The target was a dihydroneopterin aldolase/epimerase domain-containing protein from Helicobacter.

Target sequence: MLIENYQLDVLIGTMVSEQSTPQPVLINLQVEYNYPHDHKGKDYLDYMDLLEVVQNKFATTQYPLLEQALEEITAWLKTCFPSITHIDMEIKKPQACQKALVGARLSQTFEG

Starting nanobody binder, numbered sequentially along the chain: EVQLVESGGGLVQPGGSLTLSCAASGFTFSITVMAWYRQAPGKKRELVAGISKDGGTMYMDSVKGRFTISRDNAKNSVYLQMNSLRAEDTAVYYCAALDLRRGSRPPSREYWGQGTLVTVSS

Computed backbone of the complex, before any changes:
């Protein structure tokens, strides 16, 4: 499953202005998961559920660093969707650097 | 009607322990992701610990090794064992349920209890 350039306005960063004013971030998410062969329907991974969980995490938690957001959100996604076996997540801050698109990326494989 | 009722909060000295409990009703508890959040004065809520329907757990880094989340599906309850408490753990702790069983839009919802206060002070 692939999600590219999901845009959210979020509170993120250590600067005072970043803590009070939402800024846009661009999120790339690649998820691998075990697809159940049972016809139970409700165990299927829906990309809209993933996006809603990410949006809700940013709405309920303020992260000072991109790396902390990546670590907590990828772990939370695995908790919400136990069938996930691998997450590659990238968060970019297009307003953070005048001449570059900067961000952070985490790739995590889950054994269980 | 979804109900989440937290208990077990109180005043404790640094290094002490508390067990928080959350009694749940109004949904199928055994298939629901449960979590503990906390909110310190003047801060946004943060995820402390989560537990999947299959018993998989996650913790925020600052509580790893000190806090343990668990669930008892027979009692429709989730617990947070808090050890080695520190002043920075002072917060209102909220039980949360994430309902991922909706097969159409809107997709997921988080339900919240009213919170229980934990104060860590000497």
């Amino acid at each position: 499953m692939l999600i590219e350039n999901y845009q959210l306005d979020v509170l993120i960063g250590t600067m005072v202005s970043e803590q009070s004013t939402p800024q846009p971030v661009l999120i790339n998410l690649q998820v691998e998961y075990n697809y159940p062969h049972d016809h139970k329907g409700k165990d299927y991974l829906d990309y809209m559920d993933l996006l809603e969980v990410v949006q809700n995490k940013f709405a309920t938690t303020q992260y000072p660093l991109l790396e902390q957001a990546l670590e907590e959100i990828t772990a939370w996604l695995k908790t919400c969707f136990p069938s996930i076996t691998h997450i590659d997540m990238e968060i970019k801050k297009p307003q953070a650097c005048q001449k570059a698109l900067v961000g952070a990326r985490l790739s995590q494989t889950f054994e269980g | 009607e979804v109900q989440l009722v937290e208990s077990g909060g109180g005043l404790v000295q640094p290094g002490g322990s508390l067990t928080l409990s959350c009694a749940a009703s109004g949904f199928t508890f055994s298939i629901t992701v449960m979590a503990w959040y906390r909110q310190a004065p003047g801060k946004k809520r943060e995820l402390v610990a989560g537990i999947s329907k299959d018993g998989g757990t996650m913790y925020m880094d600052s509580v790893k090794g000190r806090f343990t989340i668990s669930r008892d599906n027979a009692k429709n309850s989730v617990y947070l064992q808090m050890n080695s408490l520190r002043a920075e753990d002072t917060a209102v702790y909220y039980c949360a349920a994430l309902d991922l069983r909706r097969g159409s839009r809107p997709p997921s919802r988080e339900y919240w209890g009213q919170g229980t206060l934990v104060t860590v002070s000497s």

All structures and outcomes described here were computed, not measured in experiments.

The first variant, V33A in the binder's CDR1, left the predicted hold on the target looser than that of the starting design, which served as the reference. Alanine offers less nonpolar surface than valine, but neither design could be placed reliably on the target, so no contact explained the loss.

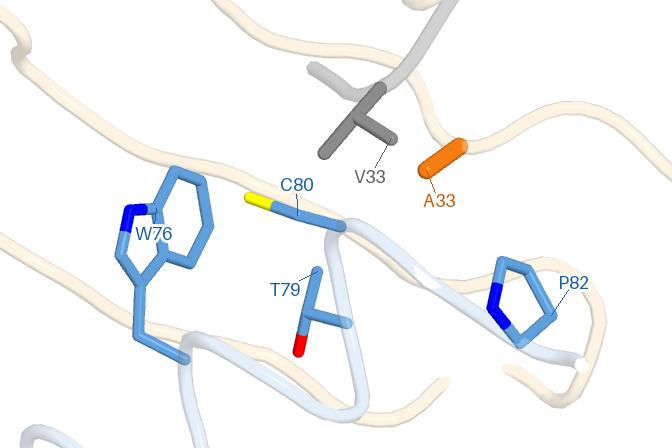
V33A with target W76, T79, C80 and P82, showing the old side chain in gray, the new one in orange and target residues in blue. Only one of the repeated predictions is pictured each time, with dashes for its possible hydrogen bonds; only those that persist from model to model count as bonds in the text.

The variant combining R105I and E110K in CDR3 was predicted to be affinity-reducing. One edit removed a positive charge and the other reversed a negative one. With the binding geometry still uncertain, and neither edit tested alone, the cause remained open.

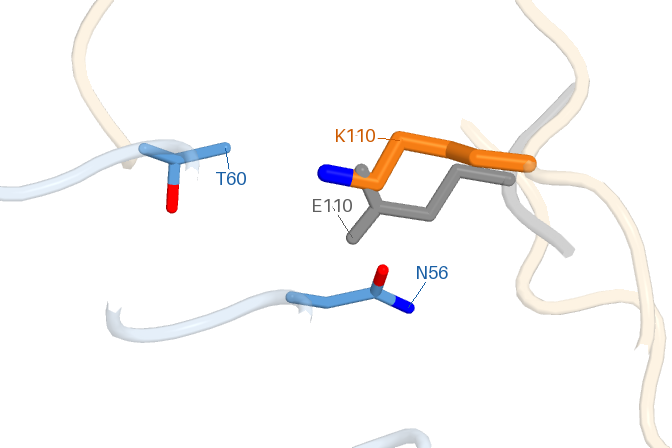
E110K with target N56 and T60, the old binder laid onto the new pose.

Predicted affinity for T57P, in CDR2, went up. The binder now had a credible position on the target, although P57 itself made no consistent contact with it. Proline restricts the backbone, so it may have helped indirectly by shaping the loop. This variant became the reference.

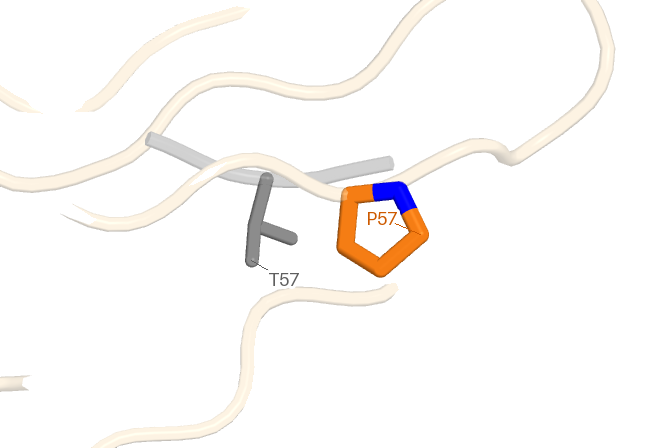
T57P, with no target residue near enough to be drawn.

Together, A35F in CDR1 and P107I in CDR3 were predicted to strongly disfavor complex formation. In the reference, binder A35 rested against target W76 and binder P107 grazed target E52; the variant had no dependable placement. Phenylalanine may have crowded W76, or losing proline may have loosened CDR3.

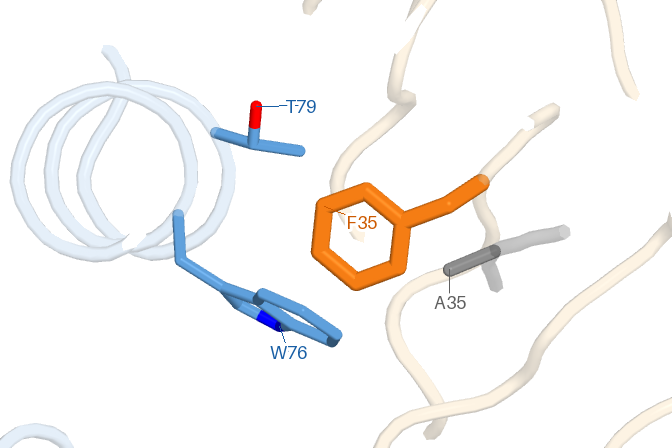
A35F with target W76 and T79.

With M58R in CDR2, the complex was expected to be much less stable. Methionine had lain against target A75, whereas the arginine variant found no well-defined binding mode. A charged group was probably a poor partner for that small nonpolar side chain.

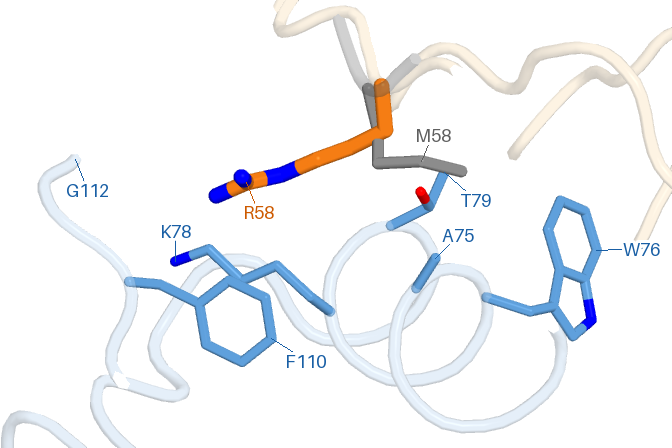
M58R with target A75, W76, K78, T79, F110 and G112.

G50N, also in CDR2, left the modelled hold far looser. Glycine had just brushed target T79, and after the edit the binder's position became uncertain. Glycine has no side chain, so its value here may have been the room it left for the target helix.

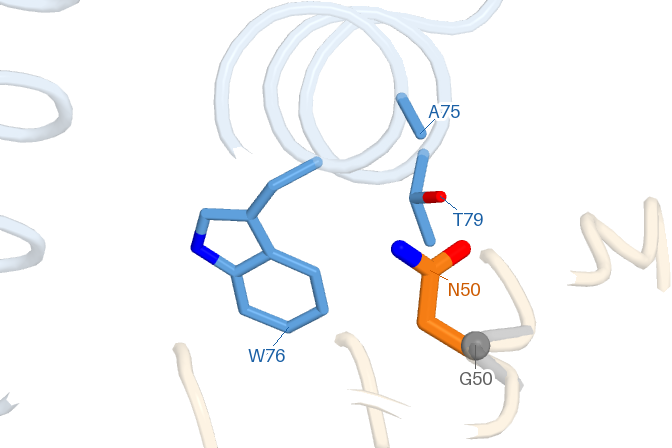
G50N laid onto the earlier design's pose, with target A75, W76 and T79.

M58V was computed to be an affinity-enhancing change. Where methionine had met target A75, valine nestled against A75, K78 and T79. Its compact, branched shape apparently fitted this helical surface better. The gain came even though binder D61 now sat near the similarly charged target E71. The new reference carried T57P and M58V.

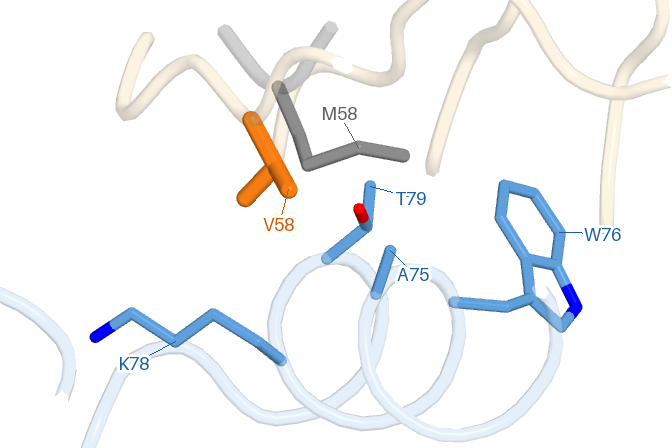
M58V with target A75, W76, K78 and T79.

Predicted affinity for V58A went down sharply. Valine's fit against target A75, K78 and T79 gave way to a complex that could not be modelled with confidence. Alanine's lone methyl group was probably too small to cover that surface.

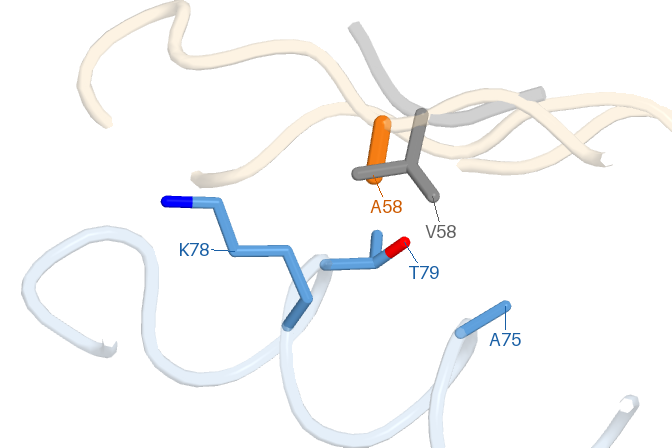
V58A with target A75, K78 and T79.

L100F in CDR3 was predicted to leave complex formation essentially unaffected. Phenylalanine kept leucine's contact with target F81 and also reached target V53, but a backbone hydrogen bond between binder S108 and target E52 was lost. The gain and loss may have cancelled. The reference kept L100.

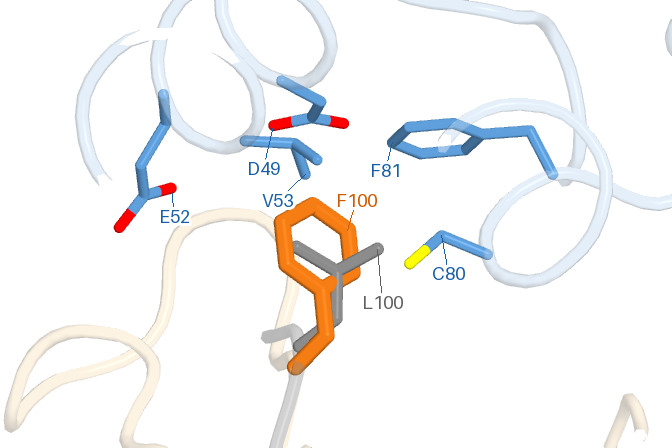
L100F with target D49, E52, V53, C80 and F81.

Once the binder acquired V58F, the modelled complex was far less stable. No reliable arrangement replaced valine's packing against target A75, K78 and T79. Being hydrophobic was apparently not enough: a rigid ring may have been too bulky where flexible methionine had been accommodated.

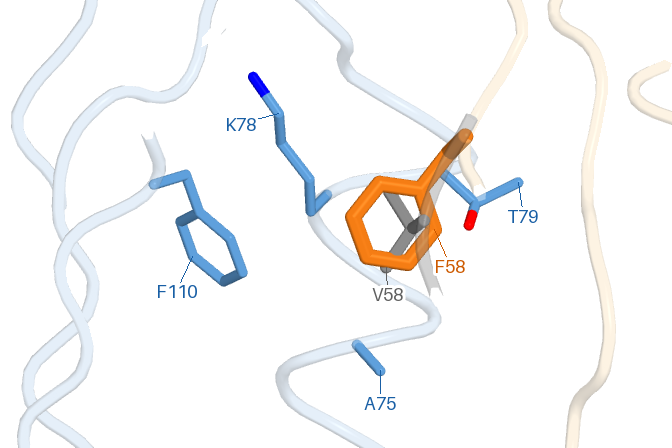
V58F with target A75, K78, T79 and F110.

V33Y left the predicted grip much looser than the reference's. Like valine, tyrosine lay against target W76, T79 and C80, and it added a hydrogen bond to the C80 backbone. These contacts did not explain the loss, though fitting the larger ring may have strained the interface. An extra hydrogen bond was no guarantee of improvement.

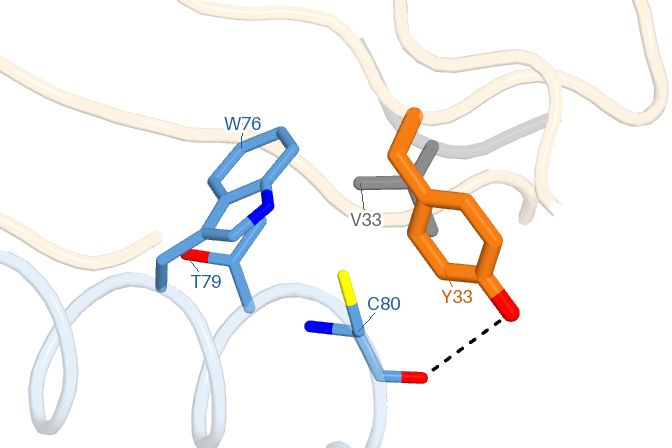
V33Y with target W76, T79 and C80.

R102F in CDR3 was roughly affinity-neutral in the prediction. Arginine's hydrogen bond to the backbone of target Y44 was exchanged for phenylalanine's packing against target D49, V53 and F81. The polar and nonpolar interactions seemed to be of similar worth, and R102 stayed in the reference.

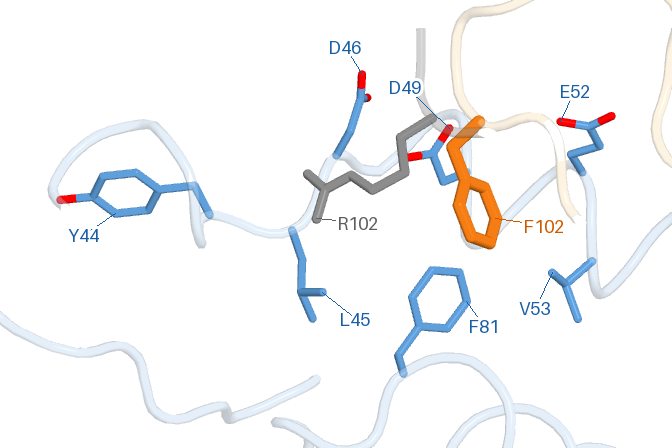
R102F with target Y44, L45, D46, D49, E52, V53 and F81.

For the variant pairing M34Y in CDR1 with S52T in CDR2, predicted affinity fell steeply. Binder M34 had only skimmed target T79, while binder S52 had sat against target P82; afterwards there was no clear binding mode. Tyrosine might have disturbed the nanobody's fold, or threonine's extra methyl might have crowded P82, but the effects could not be separated.

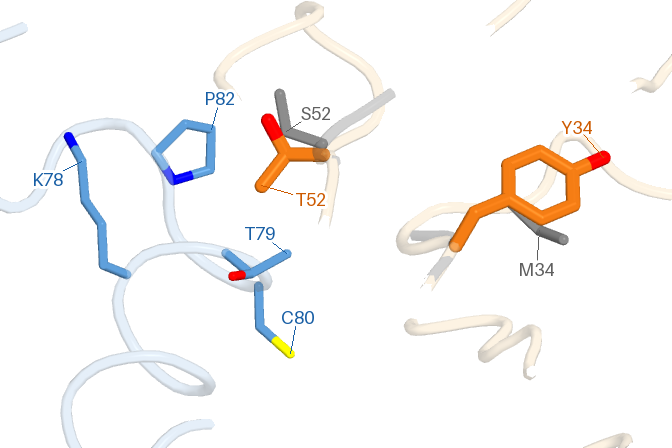
M34Y and S52T laid onto the earlier design's pose, with target K78, T79, C80 and P82.

A35W was expected to heavily disfavor complex formation. Alanine had fitted against target W76, and with tryptophan the binder could no longer be positioned reliably. This single edit supported what the A35F pair had only suggested: there was probably little room opposite the target's large indole ring.

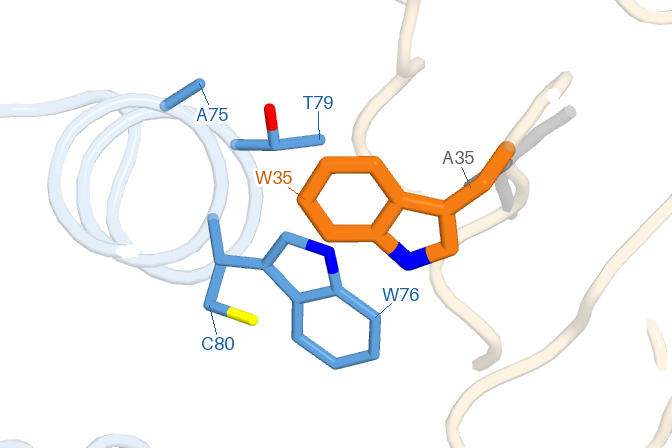
A35W with target A75, W76, T79 and C80.

With R102K, the complex was predicted to be about as stable as before. Lysine formed a salt bridge with target D49 in place of arginine's hydrogen bond to the target Y44 backbone. As with phenylalanine, a different side chain found a different partner, which suggested a tolerant position. The reference was unchanged.

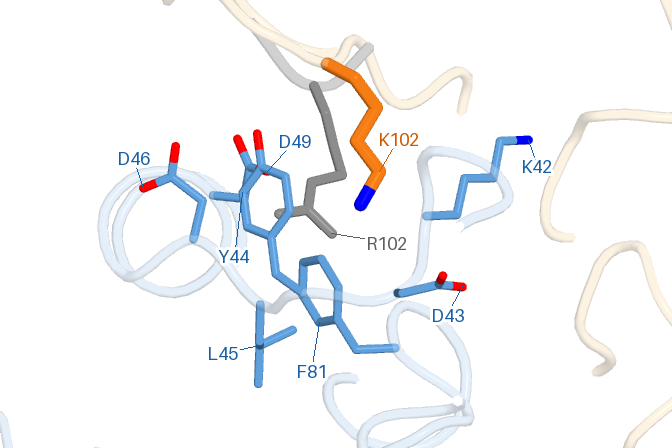
R102K with target K42, D43, Y44, L45, D46, D49 and F81.

V58W left the computed hold far looser. The defined fit against target A75, K78 and T79 again gave way to an uncertain placement. Taken together, the edits here suggested a site for a medium-sized aliphatic residue, with alanine too small, aromatic rings too large and arginine too long or polar.

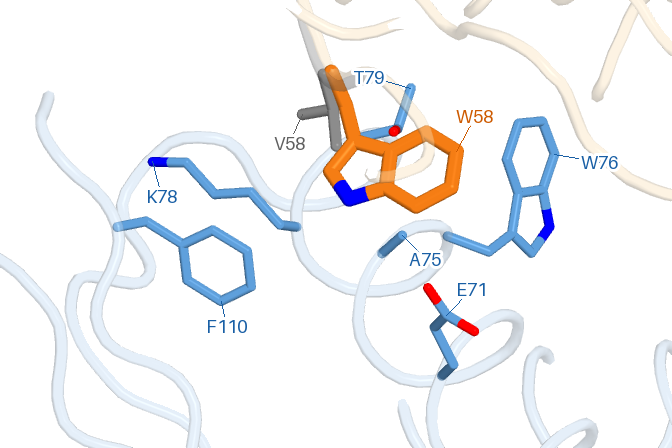
V58W laid onto the earlier design's pose, with target E71, A75, W76, K78, T79 and F110.

G56S in CDR2 together with E110N in CDR3 was predicted to be strongly affinity-enhancing. Binder G56 had made no lasting target contact, and serine there only brushed target P82. Binder E110 had been in marginal contact with target N56 and T60, whereas asparagine hydrogen-bonded to N56 and rested against T60. The contacts suggested that a shorter, neutral amide suited this polar patch, but neither edit was isolated, so the credit belonged to the pair. Both entered the reference.

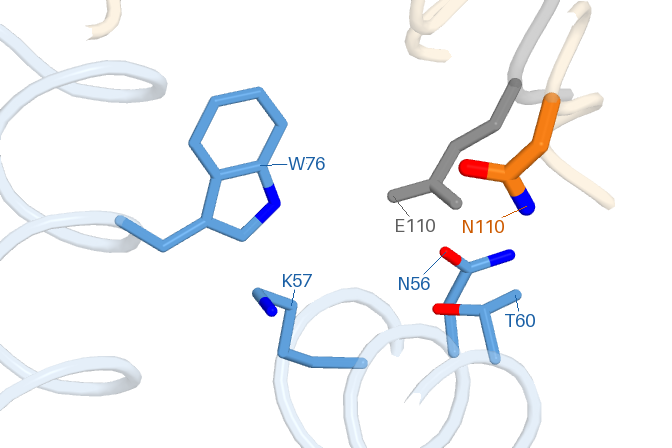
E110N with target N56, K57, T60 and W76.

Predicted affinity for S52F dropped greatly. Serine had fitted against target P82, while the phenylalanine variant had no trustworthy placement. Tight space beside that proline was a plausible reason, consistent with the earlier pair containing S52T.

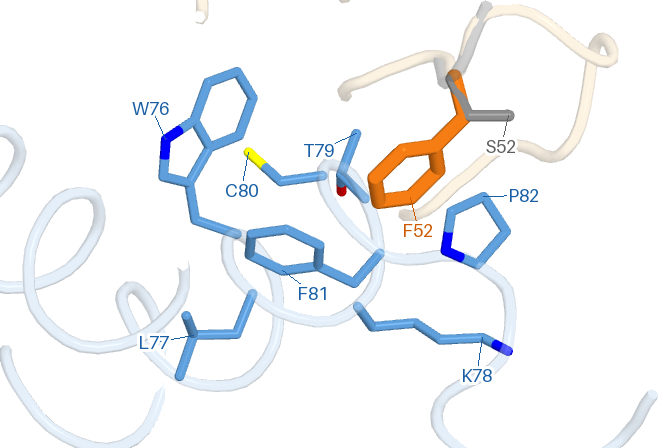
S52F laid onto the earlier design's pose, with target W76, L77, K78, T79, C80, F81 and P82.

The best design overall carried G56S, T57P, M58V and E110N. It was predicted to bind far better than the starting nanobody, and its interface was modelled with confidence.

Final sequence: EVQLVESGGGLVQPGGSLTLSCAASGFTFSITVMAWYRQAPGKKRELVAGISKDGSPVYMDSVKGRFTISRDNAKNSVYLQMNSLRAEDTAVYYCAALDLRRGSRPPSRNYWGQGTLVTVSS

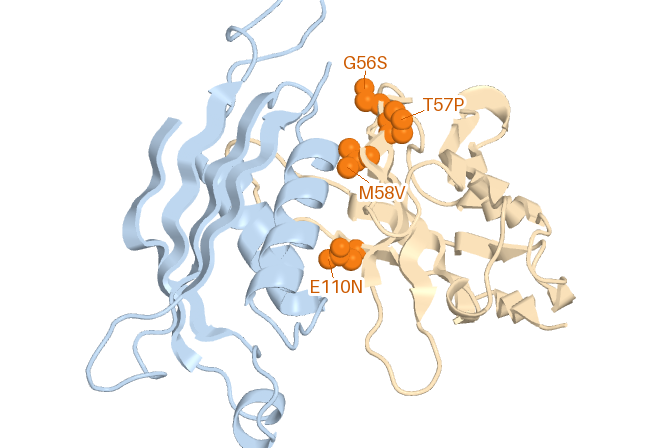
The whole final complex, with the target in pale blue, the binder in pale orange and the side chains that differ from the start as orange spheres.

The predictions favored a binder that met the target's largely helical stretch from A75 to P82 with modestly sized side chains. Binder V33, A35 and L98 gathered around target W76, with V33 also reaching T79 and C80. Binder V58 covered target A75, K78 and T79, binder S52 met target P82, and binder L100 met target F81. Valine was preferred at binder positions 33 and 58, small residues at 35, 50 and 52, and proline at 57, perhaps for loop shape.

Around this center, the favored design supplied polar partners. Binder N110, introduced with S56, hydrogen-bonded to target N56, binder S108 did so to target E52, and binder R102 now formed a salt bridge with target D49. The unedited framework also took part: its Y37, R45 and L47 made hydrogen bonds with target K57, T60 and E72, respectively, while its K44 lay against target Q62 and its M60 against target E71 and E72.

Binder position 100 tolerated phenylalanine, and 102 tolerated phenylalanine or lysine, without clear predicted gain. The predictions argued against aromatic rings at 33, 35, 52 and 58, asparagine at 50, arginine at 58, and trimming either V33 or V58 to alanine.